User: The target is a DNA/RNA non-specific endonuclease from Gammaproteobacteria.

Target sequence: MINFLKIKNKSKFIIKFYKLSNGHEYKTDALGRVEEVKGRLKLEVNDRNRYQQAITGGECRLESDCGGHLLASMFGGAGEKINLVAMDEILNGPKGKWYQMERQWKQALEQGKKVEIDIKPIYRGNSKRPDSFEIKFSIDNSINRRNLKNTATGE

Starting nanobody, numbered sequentially: QVQLVEYGGGSVQAGGYLRLSCVASGSSISGYDFGWYRQAPGKERELVASISYNGGTNYADSVKGRFTISRDNAKNTVYLQMNSLKPEDTAVYYCAAKPFLDDDFDYWGQGTQVTVSS

Predicted structure:
Amino acid sequence: MINFLKIKNKSKFIIKFYKLSNGHEYKTDALGRVEEVKGRLKLEVNDRNRYQQAITGGECRLESDCGGHLLASMFGGAGEKINLVAMDEILNGPKGKWYQMERQWKQALEQGKKVEIDIKPIYRGNSKRPDSFEIKFSIDNSINRRNLKNTATGE
Amino acid sequence: QVQLVEYGGGSVQAGGYLRLSCVASGSSISGYDFGWYRQAPGKERELVASISYNGGTNYADSVKGRFTISRDNAKNTVYLQMNSLKPEDTAVYYCAAKPFLDDDFDYWGQGTQVTVSS
Repeated sequence: MINFLKIKNKSKFIIKFYKLSNGHEYKTDALGRVEEVKGRLKLEVNDRNRYQQAITGGECRLESDCGGHLLASMFGGAGEKINLVAMDEILNGPKGKWYQMERQWKQALEQGKKVEIDIKPIYRGNSKRPDSFEIKFSIDNSINRRNLKNTATGE
Repeated sequence: QVQLVEYGGGSVQAGGYLRLSCVASGSSISGYDFGWYRQAPGKERELVASISYNGGTNYADSVKGRFTISRDNAKNTVYLQMNSLKPEDTAVYYCAAKPFLDDDFDYWGQGTQVTVSS
């Protein structure tokens, strides 16, 4: 699935781009940190079955060691480490703002609406833990923006 | 269809600890959110702790800092570590599951008794 480097700019830094078979795009910075994921979301065909496949022990064990999915597998998110970031446990928990945003996307897709996302983890210095997330998403033609700090409250 | 069985209940003196396990069968837990609920005699069932498919957590104020929910997807098991137990924690504890991002818990265990004596 992800097998190559692609040089985008002529600066002295090499930026890696990964385009997956489902059309999703991941961009990493020179430190190998994910700096952007974007694409159109789709509930996977037979989403209960896909759900089970995407979360079988091996992938999920690795992901639990590395923090949260930037884009959940239910939406077609990659199983590889490029799709993992350190995320606050409460923010990502059942009452956290990240989880609530994901529920909004799932509900929209279940209603047959088009959902497109652009998620940018924002880092401070050389930390591999994002300081915040800039999220832009559309549900049909309605554009939404969120800025969430990587804290329990998202603030 | 996921089936849930709780283990690890029992009697302990105040200040003690117990570890509950919720062992799932029929399906991998990896795509499920889980909750531990408790119900004391004459009281309504209340959510104690919950954990998302990604490992994010939420706790009732009454147990924050004393209880820890965790999951081990390889063992198909969810845990509740209960420290600094109080008589007020005496209840039947239930494990509950739902497909992640769903609203309601649809799958429930039979419960395990926890009794904390002073």

All structures and binding effects here are computed, not measured in a laboratory.

What do the nanobody mutations G31→L and G56→Y do?

Model: They are predicted to impair binding severely, leaving no reliable pose. G31 in CDR1 has no steady contact, while G56 in CDR2 grazes the target's E89 and N92–P94. Either site may lack room for a bulky side chain.

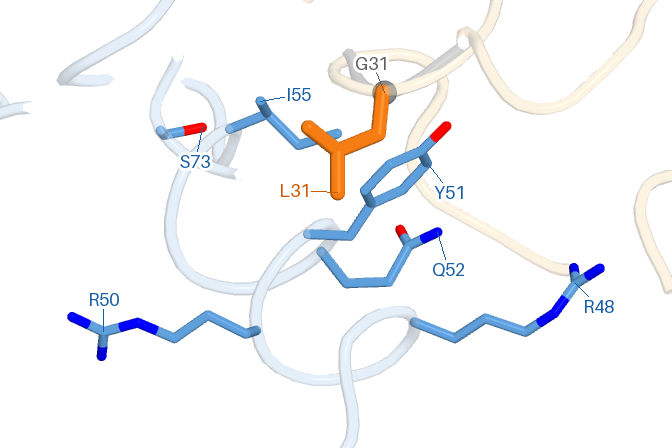
G31→L overlaid on the starting pose near target R50, Y51 and S73, with the old side chain gray, the new orange and target residues blue. Each close-up shows one of several predicted models, with close polar atoms joined by dashes; the text follows the consensus of the predictions, so the two can differ.

User: What about S30→Y with N58→Y?

Model: This variant ranks better and becomes the current lead. In CDR1, S30 only brushes target I55, whereas Y30 packs against A54 and hydrogen-bonds to S73. In CDR2, residue 58 lies against target K95 before and after. Tyrosine's longer reach at 30 may explain the gain, though neither mutation is tested alone.

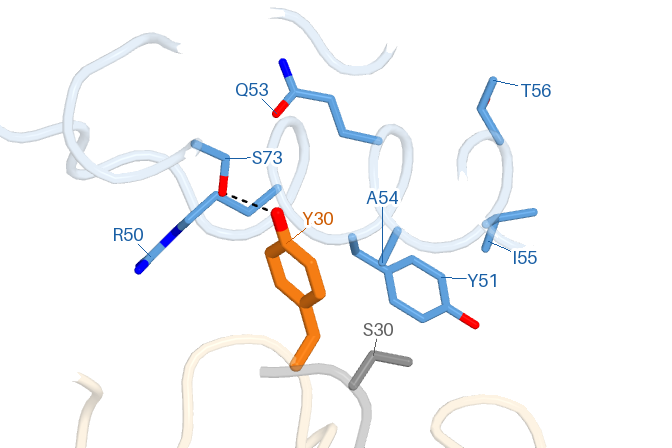
S30→Y near target A54, I55 and S73.

User: And I51→E with Y59→N, both in CDR2?

Model: Predicted affinity is higher, so both join the current lead. The contacts do not explain why: residue 51 loses a faint touch on target P94, residue 59 has no steady contact either way, and the binder's Y30 stops packing on target A54.

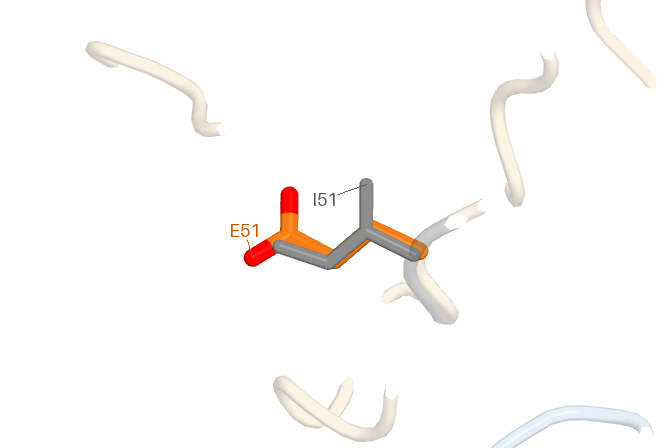
I51→E, with no target residue close enough to draw.

User: How do S52→G and D103→E fare?

Model: The pair ranks worse and is dropped. In CDR2, G52 gives up serine's packing on target Y99, and in CDR3, E103 loses aspartate's salt bridge to target R103. The pose shifts, pulling the binder's F100 off target A72 and bringing its K98 near the like-charged R103. Either lost contact could contribute.

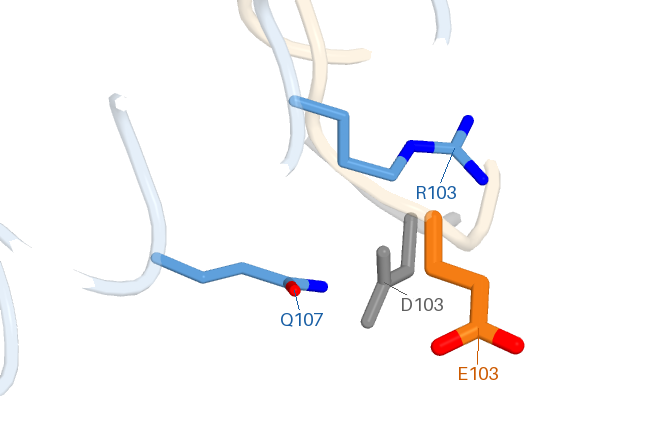
D103→E beside target R103 and Q107.

User: What happens with Y30→S and Y53→F?

Model: They are predicted to be very damaging, and no dependable pose emerges. In the current lead, Y30 hydrogen-bonds to target S73, while Y53 in CDR2 rests on A72 and bonds to H69 and the S73 backbone. Phenylalanine keeps the ring but lacks the hydroxyl, so the pair probably dismantles this polar network.

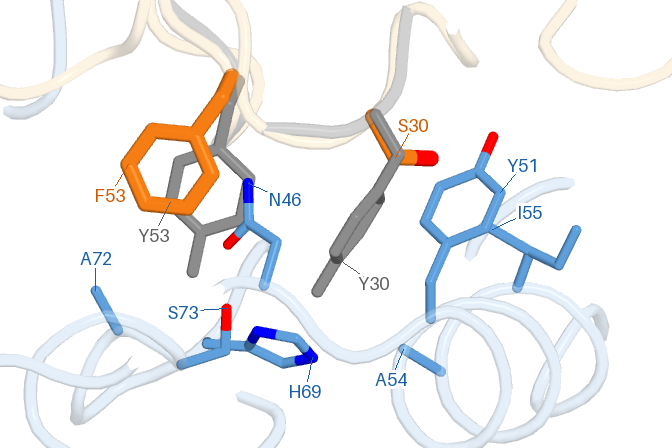
Y53→F and Y30→S overlaid on the lead's pose near target H69, A72 and S73.

User: Suppose the mutations are T57→D and L101→E?

Model: The variant ranks far worse, with no trustworthy pose. T57 in CDR2 forms a backbone hydrogen bond with target E89, whose charge could repel an aspartate. L101 in CDR3 nestles among target M74, F75, Y99, E102, R103 and K106, where burying a carboxylate is probably costly.

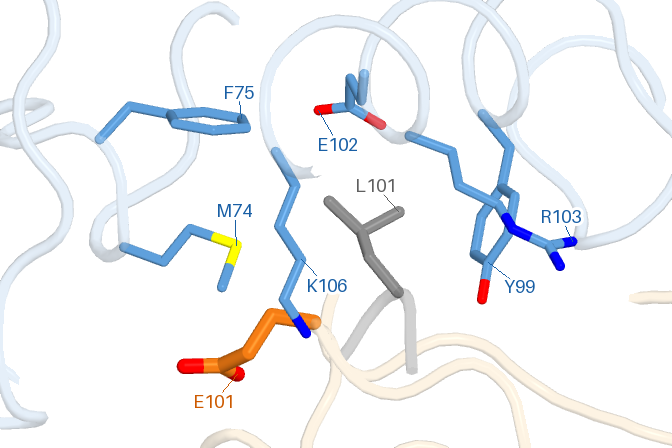
L101→E overlaid on the lead's pose among target M74, F75, Y99 and E102.

User: What about S52→T with F100→Y?

Model: These are predicted to improve binding greatly and enter the current lead. T52 keeps serine's packing on target Y99 and adds G93. Y100 retains the ring contacts with target A72, M74 and Y99, loses a backbone bond to K106, and both packs against and hydrogen-bonds to E102. An added methyl and hydroxyl seem to refine the fit, though their shares cannot be separated.

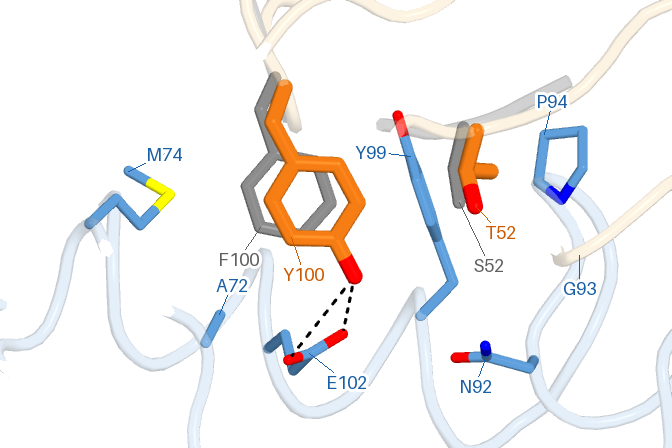
F100→Y and S52→T near target A72, M74, G93, Y99 and E102.

User: And G56→F with Y100→L?

Model: Predicted affinity is much lower, and the model finds no convincing pose. Leucine lacks Y100's flat ring and the hydroxyl that bonds to target E102. Phenylalanine at 56 may also crowd the target's N92–P94 loop, which glycine only skims.

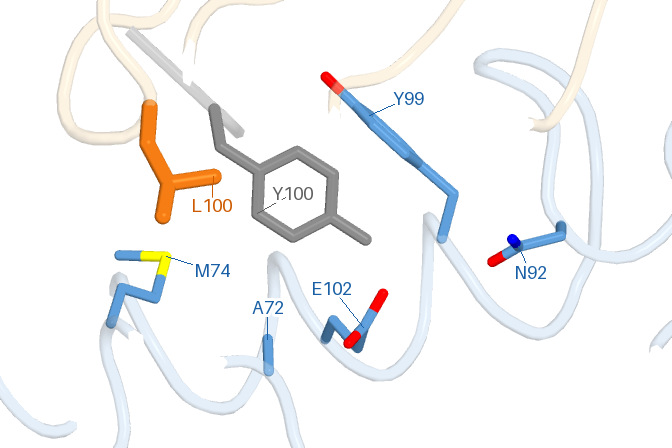
Y100→L overlaid on the lead's pose near target A72, M74, Y99 and E102.

User: How about T52→S and L101→T?

Model: This is computed to be highly unfavorable, without a credible pose. Serine removes a methyl beside target G93 and Y99, but earlier leads hold their pose with S52. Suspicion therefore falls more on T101, which is probably too short and polar to replace leucine against target M74 and F75.

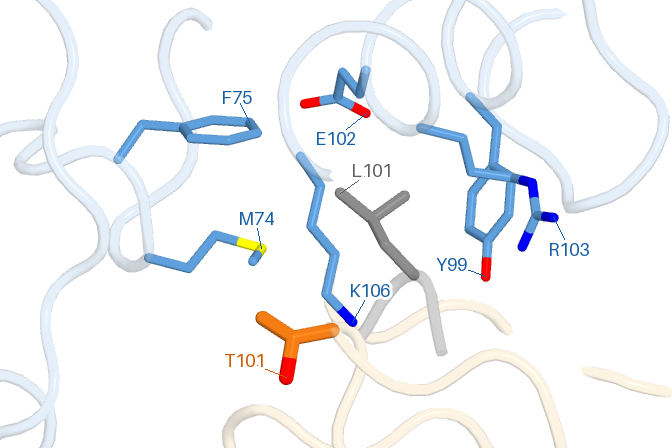
L101→T overlaid on the lead's pose among target M74, F75, Y99 and R103.

User: What do Y30→F and Y100→K do?

Model: They rank far worse. F30 trades tyrosine's contacts with target R50, A54 and S73 for packing on Y51. K100 still touches target M74 and gains a salt bridge to D47 and a backbone bond to K106, but leaves A72, Y99 and E102. The binder's Y53 also switches its hydrogen bonds from target H69 and S73 to E102. The new contacts apparently cannot replace what the two tyrosines supply.

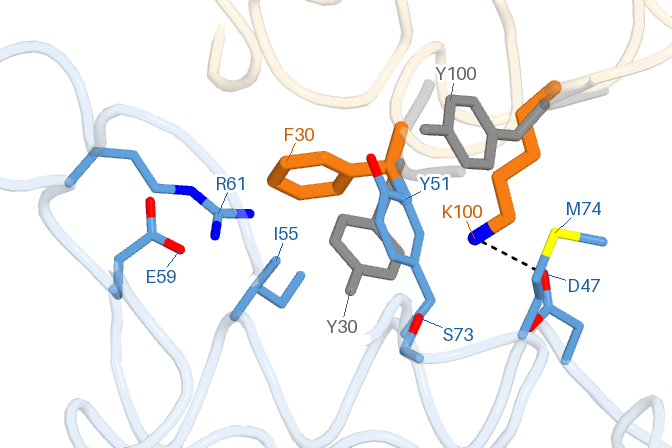
Y100→K and Y30→F near target D47, Y51, S73 and M74.

User: And N54→S with G56→H, in CDR2?

Model: The pair is predicted to impair binding sharply. N54 packs on target G68 and H69 and hydrogen-bonds to H69 and N92, whereas the shorter serine bonds only to N92. H56 gains packing on target E89, but the pose shifts: the binder's T57 loses its backbone bond to E89, and its T52 leaves G93 and Y99. Bulk at 56 may push the loop out of place.

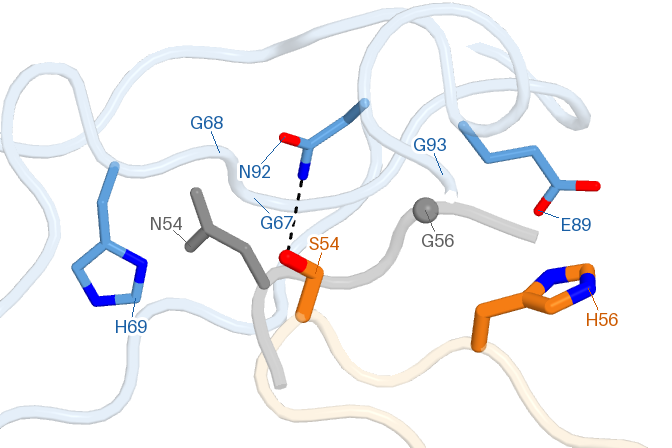
N54→S and G56→H near target G68, H69, E89 and N92.

User: What is the effect of T52→D and N54→L?

Model: Predicted affinity falls steeply, and no pose can be trusted. Aspartate puts a charge where threonine packs on target G93 and Y99. Leucine is about asparagine's size, but its side chain cannot hydrogen-bond to the target's H69 backbone. Either mismatch could be responsible.

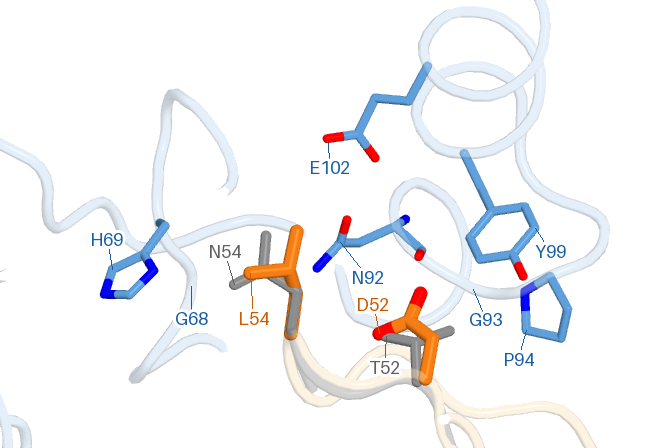
N54→L and T52→D overlaid on the lead's pose near target H69, G93 and Y99.

User: How do G31→Y and D33→G fare in CDR1?

Model: They are predicted to be severely damaging, with the pose left uncertain. Glycine at 33 removes the carboxylate that hydrogen-bonds to target Y99. G31 only grazes target R50, and tyrosine, like leucine earlier, may be too large there.

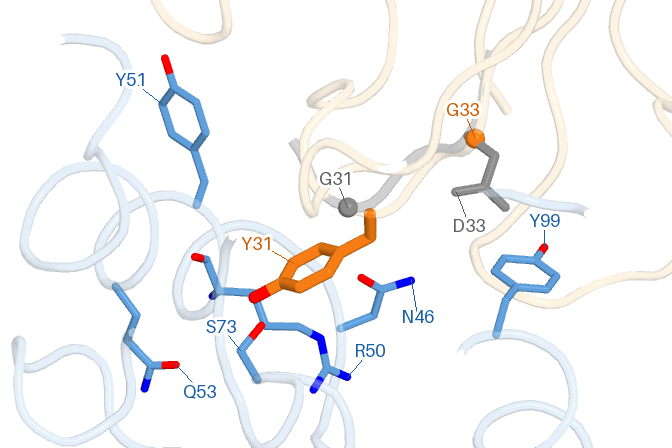
G31→Y and D33→G near target R50, S73 and Y99.

User: What about Y58→D with D103→Q?

Model: The pair is predicted to be tolerated, ranking about level with the current lead, which stays. D58 keeps tyrosine's packing on target P94 and K95 and adds a salt bridge to K95. Q103 swaps the salt bridge with target R103 for a hydrogen bond, and the binder's K98 nears that arginine. Gains and losses may cancel.

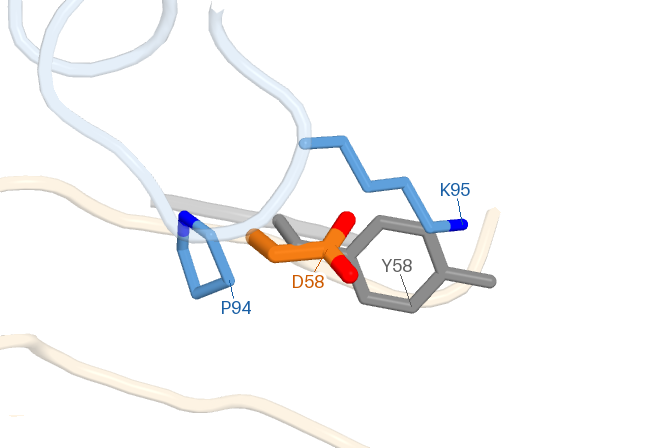
Y58→D beside target P94 and K95.

User: And Y58→D with D103→E?

Model: Predicted affinity is essentially unchanged, so the current lead stays. D58 again pairs with target K95, while E103 hardly reaches R103. That lost salt bridge seems affordable here, hinting that S52→G contributes to the earlier decline with D103→E, although the backgrounds differ.

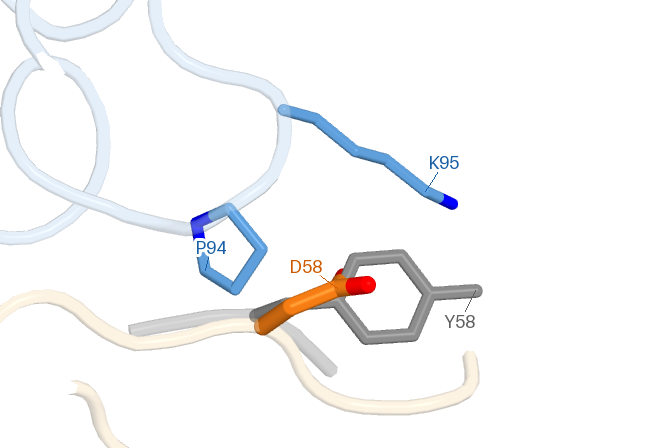
Y58→D next to target P94 and K95.

User: Which design is best overall, and what does this target want?

Model: The best carries S30→Y, I51→E, S52→T, N58→Y, Y59→N and F100→Y. It ranks far better than the start, with a confidently predicted interface.

Its sequence: QVQLVEYGGGSVQAGGYLRLSCVASGSSIYGYDFGWYRQAPGKERELVASETYNGGTYNADSVKGRFTISRDNAKNTVYLQMNSLKPEDTAVYYCAAKPYLDDDFDYWGQGTQVTVSS

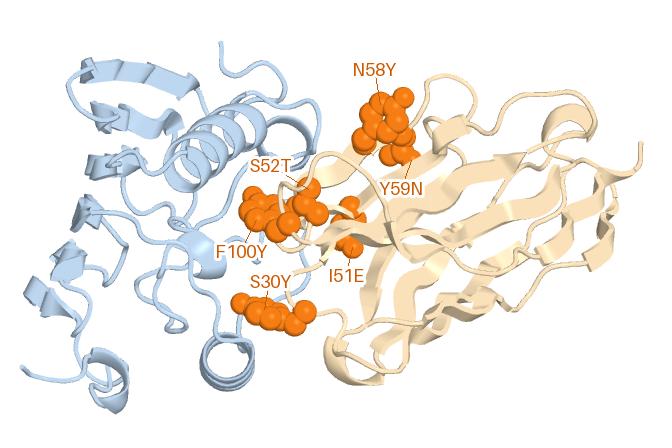
The final complex, with the target pale blue, the binder pale orange and side chains that differ from the start as orange spheres.

Since mutations come in pairs, single-position preferences are inferences. The predictions favor a CDR3 with leucine at 101 against target M74 and F75, and tyrosine at 100 reaching target E102. Target Y99 is central, packing against both and against the binder's T52, and hydrogen-bonding to its D33 and K98.

Around target H69 and S73, they favor hydrogen-bonding side chains: tyrosines at 30 and 53, and asparagine at 54. The binder's T57 meets target E89 backbone to backbone, and its D102 pairs with K106. Positions 58 and 103 look more permissive, accepting tyrosine or aspartate beside target K95, and aspartate, glutamate or glutamine near R103.

The predictions argue against bulk at binder glycines 31 and 56, charge at 52, 57, 100 or 101, and stripping the polar groups from 30, 33, 53 or 54.